Editing a minibinder against a Bacteroidota Mrr-like domain-containing protein

Target sequence: MTFLDLLRNYRNEAISTRDQGDRFERLMQAYLLTEPIYQREIKTVWLWNEFPGRDSIAGQDTGIDLVAQTKTGDYWAVQCKFYGEKSSISKSEVDTFLSTSGRAFEIDGKQHRFNRRLWISTTNKWTSTAEATLSGQDPAVNRIKSVSKIMKI

Starting binder, 77 residues: RLEELRSALRELRAKITSPAAAAAIDRKFAELPVEEFFYEEDGDLYLNIFAFIDGATKEDYIAIFELNLRLRRRFNQ

This is the structural model for those sequences.
Amino acid sequence: MTFLDLLRNYRNEAISTRDQGDRFERLMQAYLLTEPIYQREIKTVWLWNEFPGRDSIAGQDTGIDLVAQTKTGDYWAVQCKFYGEKSSISKSEVDTFLSTSGRAFEIDGKQHRFNRRLWISTTNKWTSTAEATLSGQDPAVNRIKSVSKIMKI
Amino acid sequence: RLEELRSALRELRAKITSPAAAAAIDRKFAELPVEEFFYEEDGDLYLNIFAFIDGATKEDYIAIFELNLRLRRRFNQ
Repeated sequence: MTFLDLLRNYRNEAISTRDQGDRFERLMQAYLLTEPIYQREIKTVWLWNEFPGRDSIAGQDTGIDLVAQTKTGDYWAVQCKFYGEKSSISKSEVDTFLSTSGRAFEIDGKQHRFNRRLWISTTNKWTSTAEATLSGQDPAVNRIKSVSKIMKI
Repeated sequence: RLEELRSALRELRAKITSPAAAAAIDRKFAELPVEEFFYEEDGDLYLNIFAFIDGATKEDYIAIFELNLRLRRRFNQ
């Protein structure tokens, strides 16, 4: 059985597509808190609904699933997507994430901005227009491709 | 190597605090051989974390990733 076969079985057994996404977000939250390269920098990770700065960013689907705060007080915006094996990441999804994560927000009367942006997905496939949209962004969008490597022993 | 994997699974089970997750894991252990909680791809071994997902809390996911890191260190050759 391959990792892709396992993901296929997980999709078939899940209660709903929403449940799949919710569990994936919690899984990636734990990943960021434990993986050595991230654990060294990260103080805490919120789900978007728990993020104290969320009210400053007007309330529609934001394209941000997680927010990390670093030990130095910086903030990272994170999108986690559980895609089908053959799915491609579209420009529309990237645009939403860039729009929201580029906005200032307020916590305790102080203004902040996201200092880093991460995209975690189960696919390595991006449309050419999505790739073009990512080019030249500040802060850059760092991509974590292929979730299977996260589980390697 | 298989006995080390069985030992690691018992260690993971001991760290699960959610009663629902613990019951689900115990049911899976009764139904499946231990090797079904792992899989191989391109010569690399992987933990099947999705076998533990039902009823798991954030702390359970953290424990699973911590165990995976311990396994990685043990099998880093």

The site includes two helical stretches of the target, one bearing F3, L6, L7 and Y10 and the other running from R23 to T34, followed by E35 and P36. The target's tail, I150 through I153, completes it. The binder meets this surface with two strands, the loop after them and its third helix. Each step edits the best design so far, which I call the parent. All structures and effects on binding here are computed, not measured, and may be mistaken.

1. E41D/L45G/L69F. Binder E41 hydrogen-bonds to the backbone of target F3, L45 on the second strand pairs with and leans on target I153, and L69 on the third helix rests against target T34 and P36. The variant scores far below the parent. No reliable binding arrangement emerges, so there are no new contacts to read. Glycine may loosen the strand, or phenylalanine may be too bulky beside P36, but the edits cannot be separated.

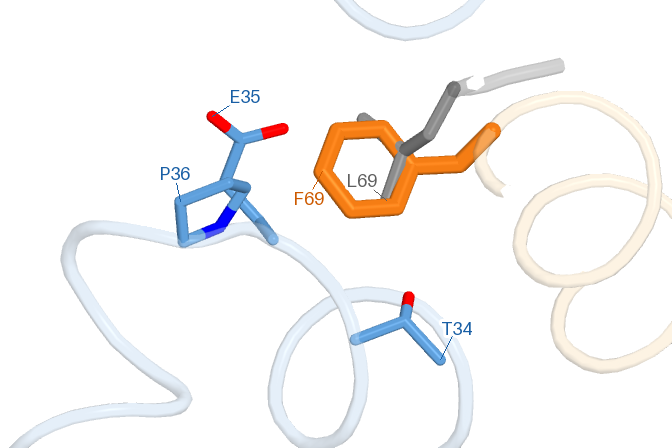
L69F near target T34, E35 and P36, overlaid on the parent's pose, with the old side chain gray, the new one orange and target residues blue. The close-ups each come from a single predicted structure, whose polar contacts are dashed; the text follows the consensus of the predictions, so the two can differ.

2. Y39E/F65E/E66V. Binder Y39 on the first strand covers target F3 and L6. On the third helix, F65 sits among target L27, A30, Y31, T34, I150 and M151, while E66 only grazes T34. These edits are expected to hurt badly, and the binder's placement becomes uncertain. Two rings on largely nonpolar surfaces have become carboxylates, which are costly to shield from water.

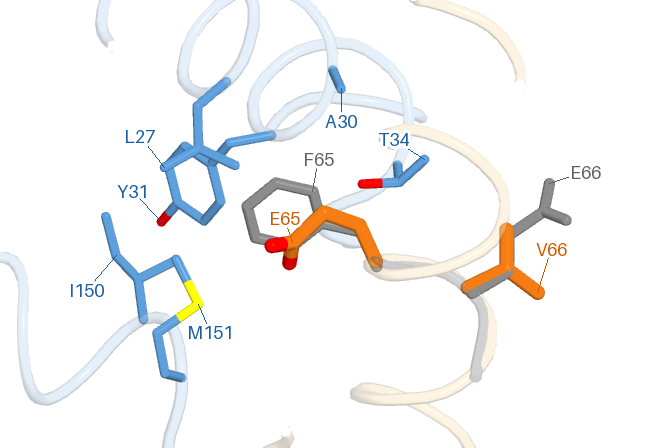
F65E/E66V overlaid on the parent's pose, with target L27, A30, Y31, T34, I150 and M151.

3. K58N/F65Q. Binder K58, early in the third helix, lies against target Q29, and F65 fills the hydrophobic patch just described. Again the result scores far below the parent, without a dependable pose. Glutamine is neutral, so even uncharged polarity may suit this patch poorly, though K58N could contribute.

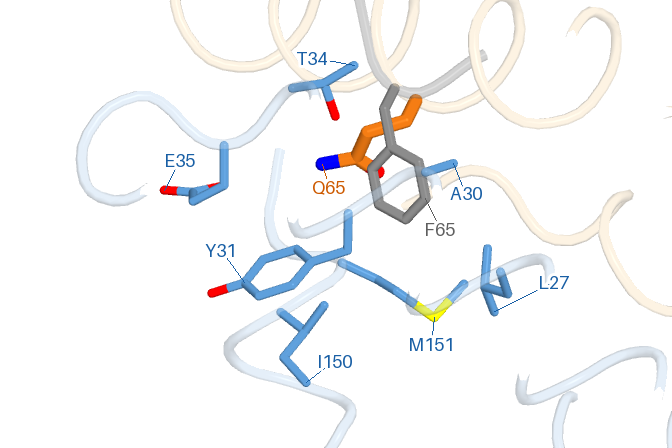
F65Q with target L27, A30, Y31, T34, I150 and M151.

4. I53A/R72V. Binder I53 in the loop touches target Y10 and R23. R72 on the third helix forms a salt bridge with target E35, hydrogen-bonds to the backbone of I150 and K152, and contacts I153. The pair is expected to hurt a great deal, and the model cannot place the binder with confidence. Both replacements are shorter, and valine can make none of arginine's polar side-chain interactions, so two separate parts of the interface probably lose support.

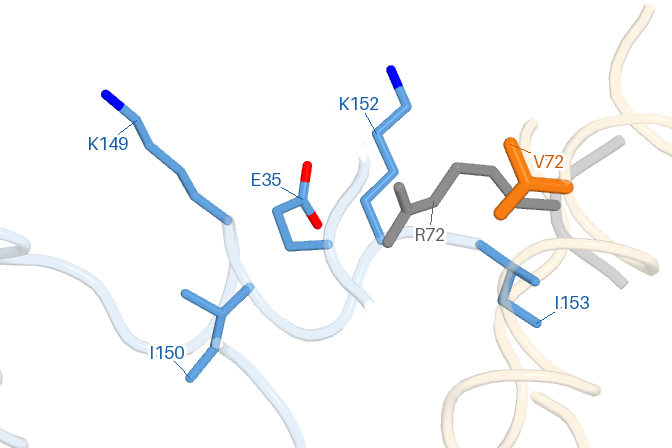
R72V beside target E35, I150, K152 and I153.

5. F65Y. This adds only a hydroxyl to the binder ring lying between the target's L27 to T34 helix and its I150 and M151. It scores below the parent. Y65 keeps the same neighbors and gains a hydrogen bond to the backbone of target L27. The likely lesson is that one new hydrogen bond need not repay the cost of fitting a polar group into a snug, greasy spot.

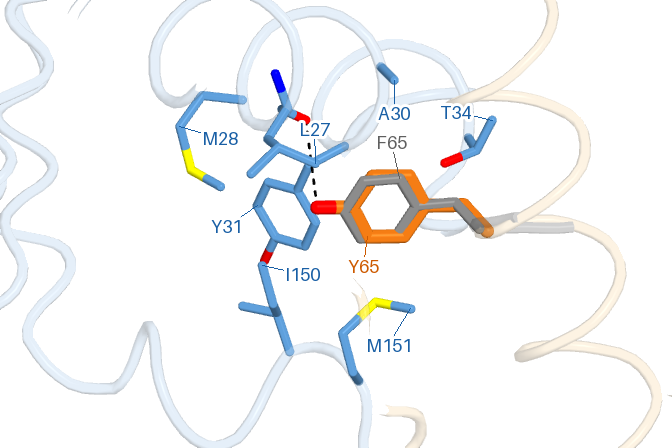
F65Y among target L27, A30, Y31, T34, I150 and M151.

6. L45I/Y46E. On the binder's second strand, L45 pairs with target I153, and Y46 lies over target M151 and K152. The combination is expected to hurt. I45 makes no consistent contact, and E46 touches K152 but not M151. Binder F38 also loses target I153, and D44 loses its salt bridge to K152. Although an acid beside a lysine looks attractive, the strand's overall hold on the target's tail appears to loosen.

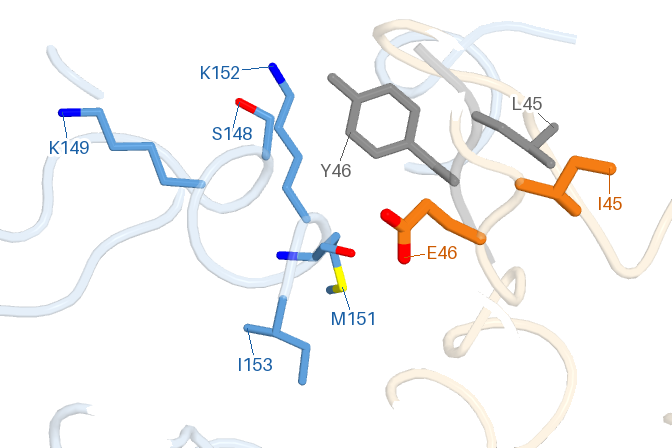
L45I/Y46E along target M151, K152 and I153.

7. N48L/L71A. Binder N48 in the loop touches target L6, and L71 on the third helix touches target I153. This one scores far below the parent and gives no trustworthy complex. Asparagine may help shape the loop in a way leucine cannot, or alanine may leave a gap within the binder, but both explanations are guesses.

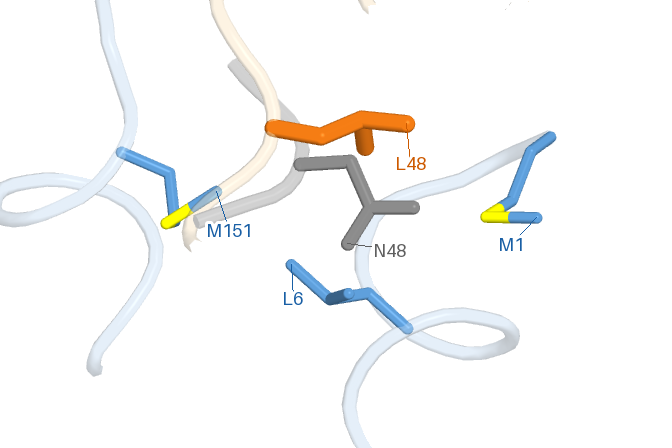
N48L near target M1, L6 and M151.

8. L45Q/Y46Q/I62R. Binder L45 and Y46 lie along target M151 to I153, while I62 on the third helix meets target A30 and T34. A large drop below the parent follows, with the docking left unresolved. Each edit trades a hydrophobic or aromatic side chain for a flexible polar one, plausibly sacrificing nonpolar burial at both the tail and the helix.

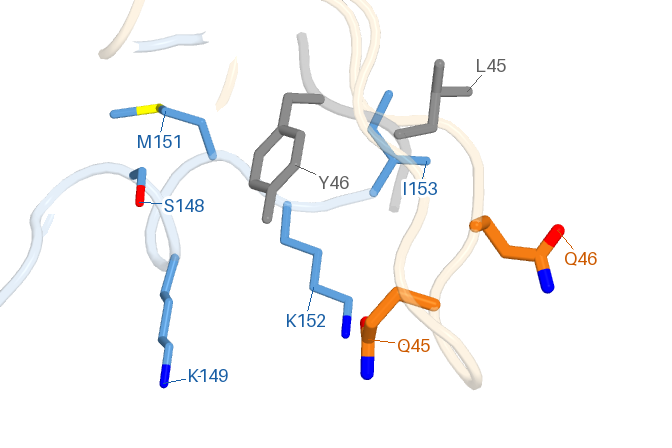
L45Q/Y46Q overlaid on the parent's pose, beside target M151, K152 and I153.

9. I62E/R72E. Binder I62 covers target A30 and T34, and R72 links target E35 to the tail's backbone. Together the edits are expected to hurt severely, and no convincing pose comes out. E72 would face E35 with a like charge, and E62 would put an acid against a small nonpolar residue. Either could be responsible.

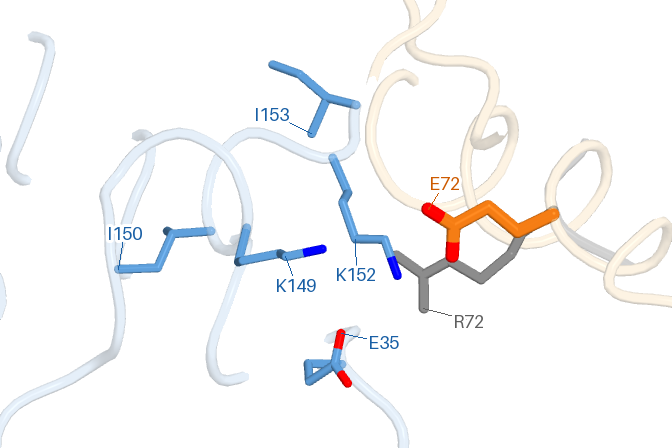
R72E with target E35, I150, K152 and I153.

10. I53L. The binder's loop isoleucine rests against target Y10 and R23. Its isomer scores above the parent, so the edit is kept. L53 retains both neighbors and also reaches target L27, while binder F50 picks up target F82. Leucine branches farther from the backbone, which probably lets it settle better into this surface without any added size.

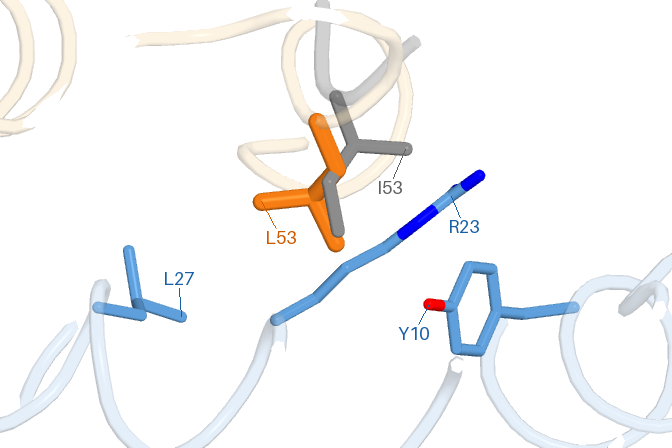
I53L next to target Y10, R23 and L27.

11. R72W. In the new parent, binder R72 still bridges to target E35, hydrogen-bonds to the I150 and K152 backbone and touches I153. Tryptophan here is expected to hurt. It lies against K152 and I153 but makes none of those polar interactions. Binder D44 also loses its salt bridge to target K152, and Y46 loses target S148. A large ring seems a poor substitute for a charged hydrogen-bond donor.

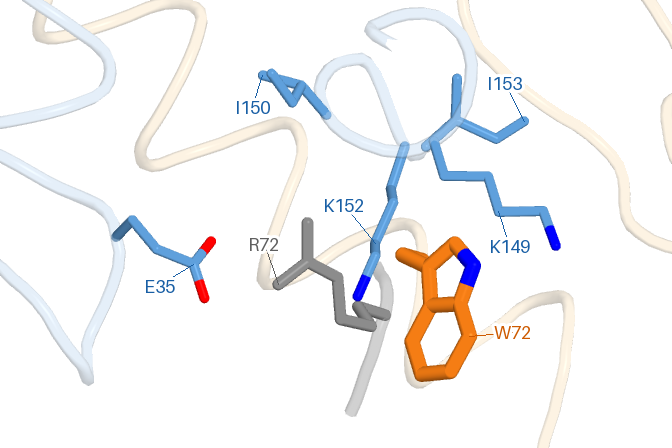
R72W near target E35, I150, K152 and I153.

12. D54E. Binder D54 in the loop forms a salt bridge with target R23. The longer acid scores about level with the parent and is not adopted. E54 only brushes R23, so this particular salt bridge may contribute little, as is common for ion pairs exposed to water.

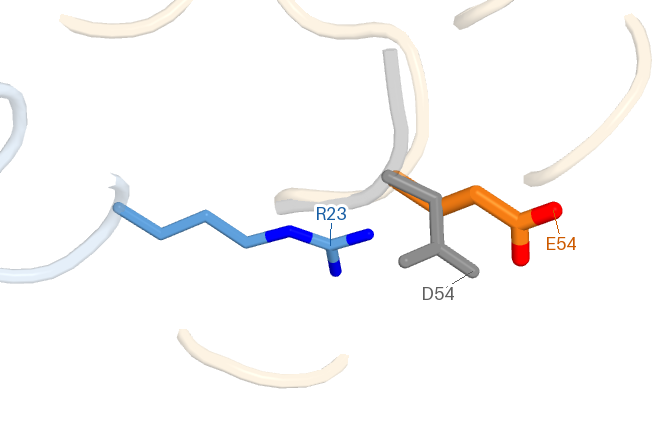
D54E beside target R23.

13. Y46P/F50P. Binder Y46 touches target S148, M151 and K152, and F50 in the loop nestles among target F3, L6, L7, Y10, F82 and M151. The double proline scores far below the parent, with no well-defined placement. It removes two aromatic surfaces along with two backbone NH groups, so lost packing and a distorted strand or loop are both plausible.

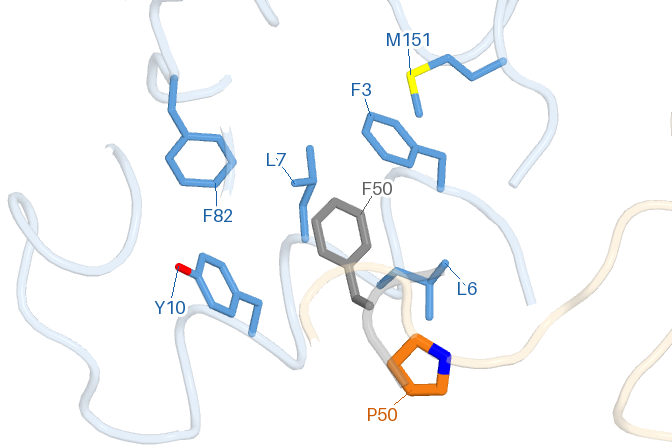
F50P among target F3, L6, L7, Y10, F82 and M151.

14. I49W/L53Q. In the binder's loop, I49 contacts target L27 and M151, and L53 contacts target Y10, R23 and L27. The predicted effect is roughly neutral, so the parent stays. W49 additionally reaches target F24, Q53 hydrogen-bonds to Y10 but gives up L27, and binder Y39 gains target M1. The edits may offset each other, or both positions may simply be tolerant.

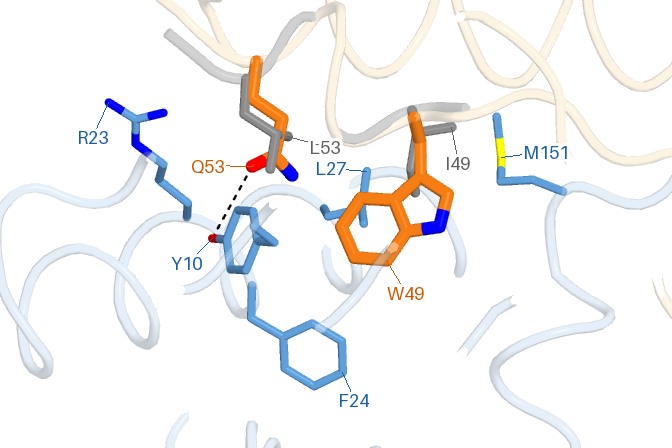
I49W/L53Q with target Y10, R23, F24, L27 and M151.

15. L69V/L71V. On the binder's third helix, L69 now rests on target P36 and L71 on target I153. The pair is expected to help and is carried forward. V69 keeps P36, V71 has no lasting target contact, and the binder shifts. Its Y39 now hydrogen-bonds to the backbone of target M151 and touches K152, and Y46 gains I150. Meanwhile binder F38 loses I153 and D44 loses its K152 salt bridge. Smaller side chains may permit a better seating, though neither valine can be credited alone.

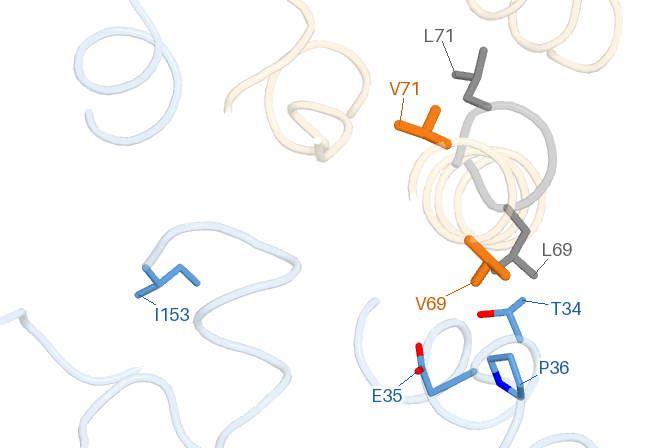
L69V/L71V near target T34, E35, P36 and I153.

16. E36R/D42Y/R72M. In the shifted parent, binder loop residue E36 skims target F3, and D42, in the turn between the strands, forms a salt bridge with target K149. R72 bridges to target E35 and touches I150. The variant scores far below the parent. The pose moves again, with R36 just reaching target M1, Y42 just reaching K152, and M72 lying along M151 to I153. Binder Y39 and Y46 lose their recent gains, although F50, D54 and N68 pick up contacts. Losing the salt bridges at both 42 and 72 is a likely cause.

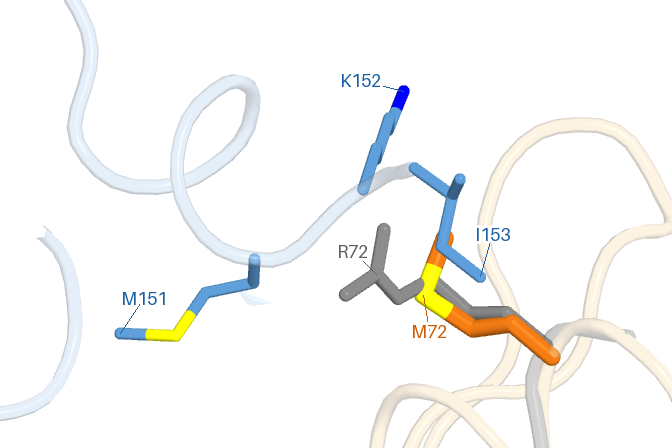
R72M with target M151, K152 and I153, showing the old binder overlaid on the new pose.

17. A8R/F65M. Binder A8 on the first helix has no regular contact with the target, while F65 touches target L27, A30, Y31, T34 and M151. This scores above the parent and replaces it. R8 stays clear of the interface, and M65 contacts A30, Y31 and T34. Binder I49 gains target L27, A51 gains F3, and D54 bridges to R23 while leaving the like-charged target E13. Binder Y39 loses its hydrogen bond to M151, and R72 loses I150. Unlike the earlier replacements at 65, methionine is both nonpolar and flexible, which may suit the shifted pose, but A8R could also contribute.

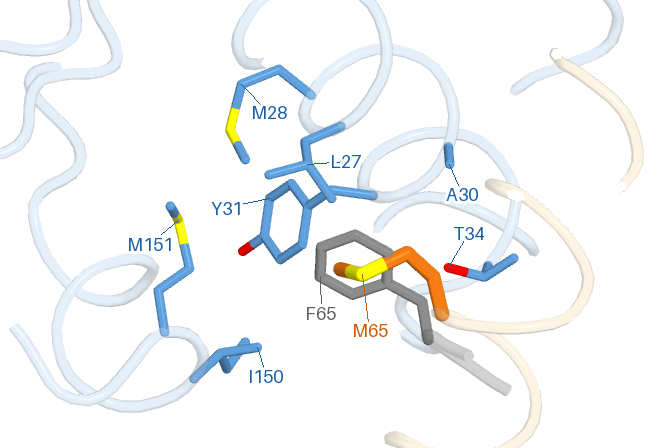
F65M among target L27, A30, Y31, T34, I150 and M151.

18. A20E/I49V/L67M. Binder I49 touches target L27 and M151, whereas A20 on the second helix and L67 on the third make no persistent target contact. The set is expected to help and is kept. V49 holds the same neighbors, E20 and M67 remain off the interface, and binder A51 loses target F3. The contacts do not explain the gain, which might arise within the binder's own fold.

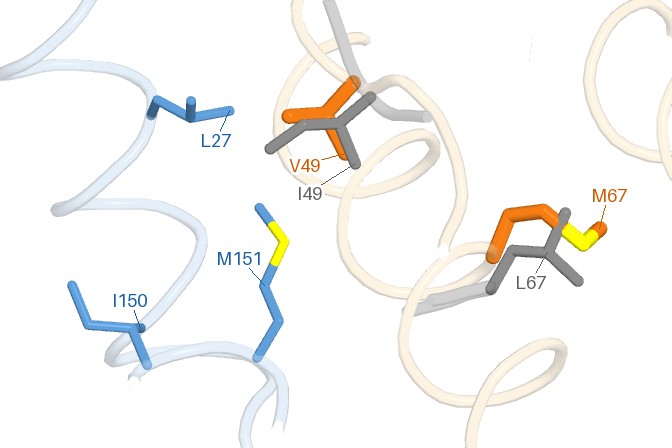
I49V/L67M with target L27, I150 and M151.

The best design overall comes from step 18 and carries A8R/A20E/I49V/I53L/F65M/L67M/L69V/L71V. It scores far above the starting binder, and its interface is predicted with confidence.

Final sequence: RLEELRSRLRELRAKITSPEAAAAIDRKFAELPVEEFFYEEDGDLYLNVFAFLDGATKEDYIAIMEMNVRVRRRFNQ

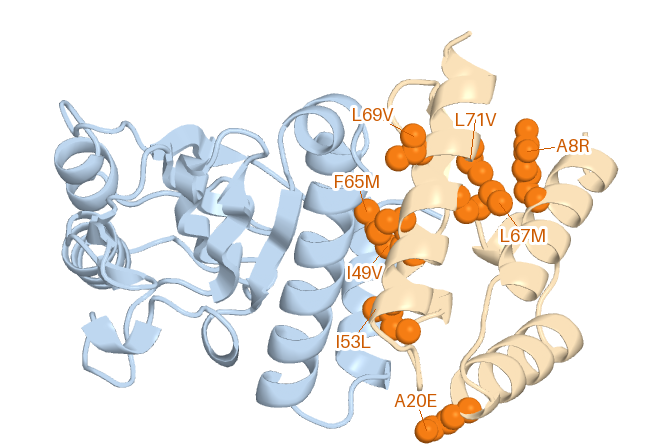
The whole final complex, with the target pale blue, the binder pale orange and side chains that differ from the start as orange spheres.

For this target, the predictions favor a hydrophobic center built around its L27. Binder V49, F50, L53, Y61 and M65 all meet that residue in the final model, with F50 also reaching target L7, Y10 and F82. Leucine beats isoleucine at binder position 53, while 49 accepts nonpolar side chains of varied size. Position 65 appears to need a nonpolar side chain, either methionine or phenylalanine. Beside it, binder I62 covers target A30 and a compact V69 meets target P36. The binder's Y39 and Y46 supply aromatic cover for target F3 and L6 and for M151 and K152, respectively, and its N48 rests on L6.

Around that center, the predictions favor complementary charges, above all binder R72, which pairs with target E35 and hydrogen-bonds to the tail's backbone. Every variant replacing it scores lower, although only tryptophan is tested alone. Binder D42 and D54 pair with target K152 and R23, and the latter pairing seems less demanding. The things to avoid are polar groups at binder position 65 and loss of the arginine at 72. On the weaker evidence of combined edits, the same goes for charges at 62 and for glycine, proline or strongly polar replacements along the second strand.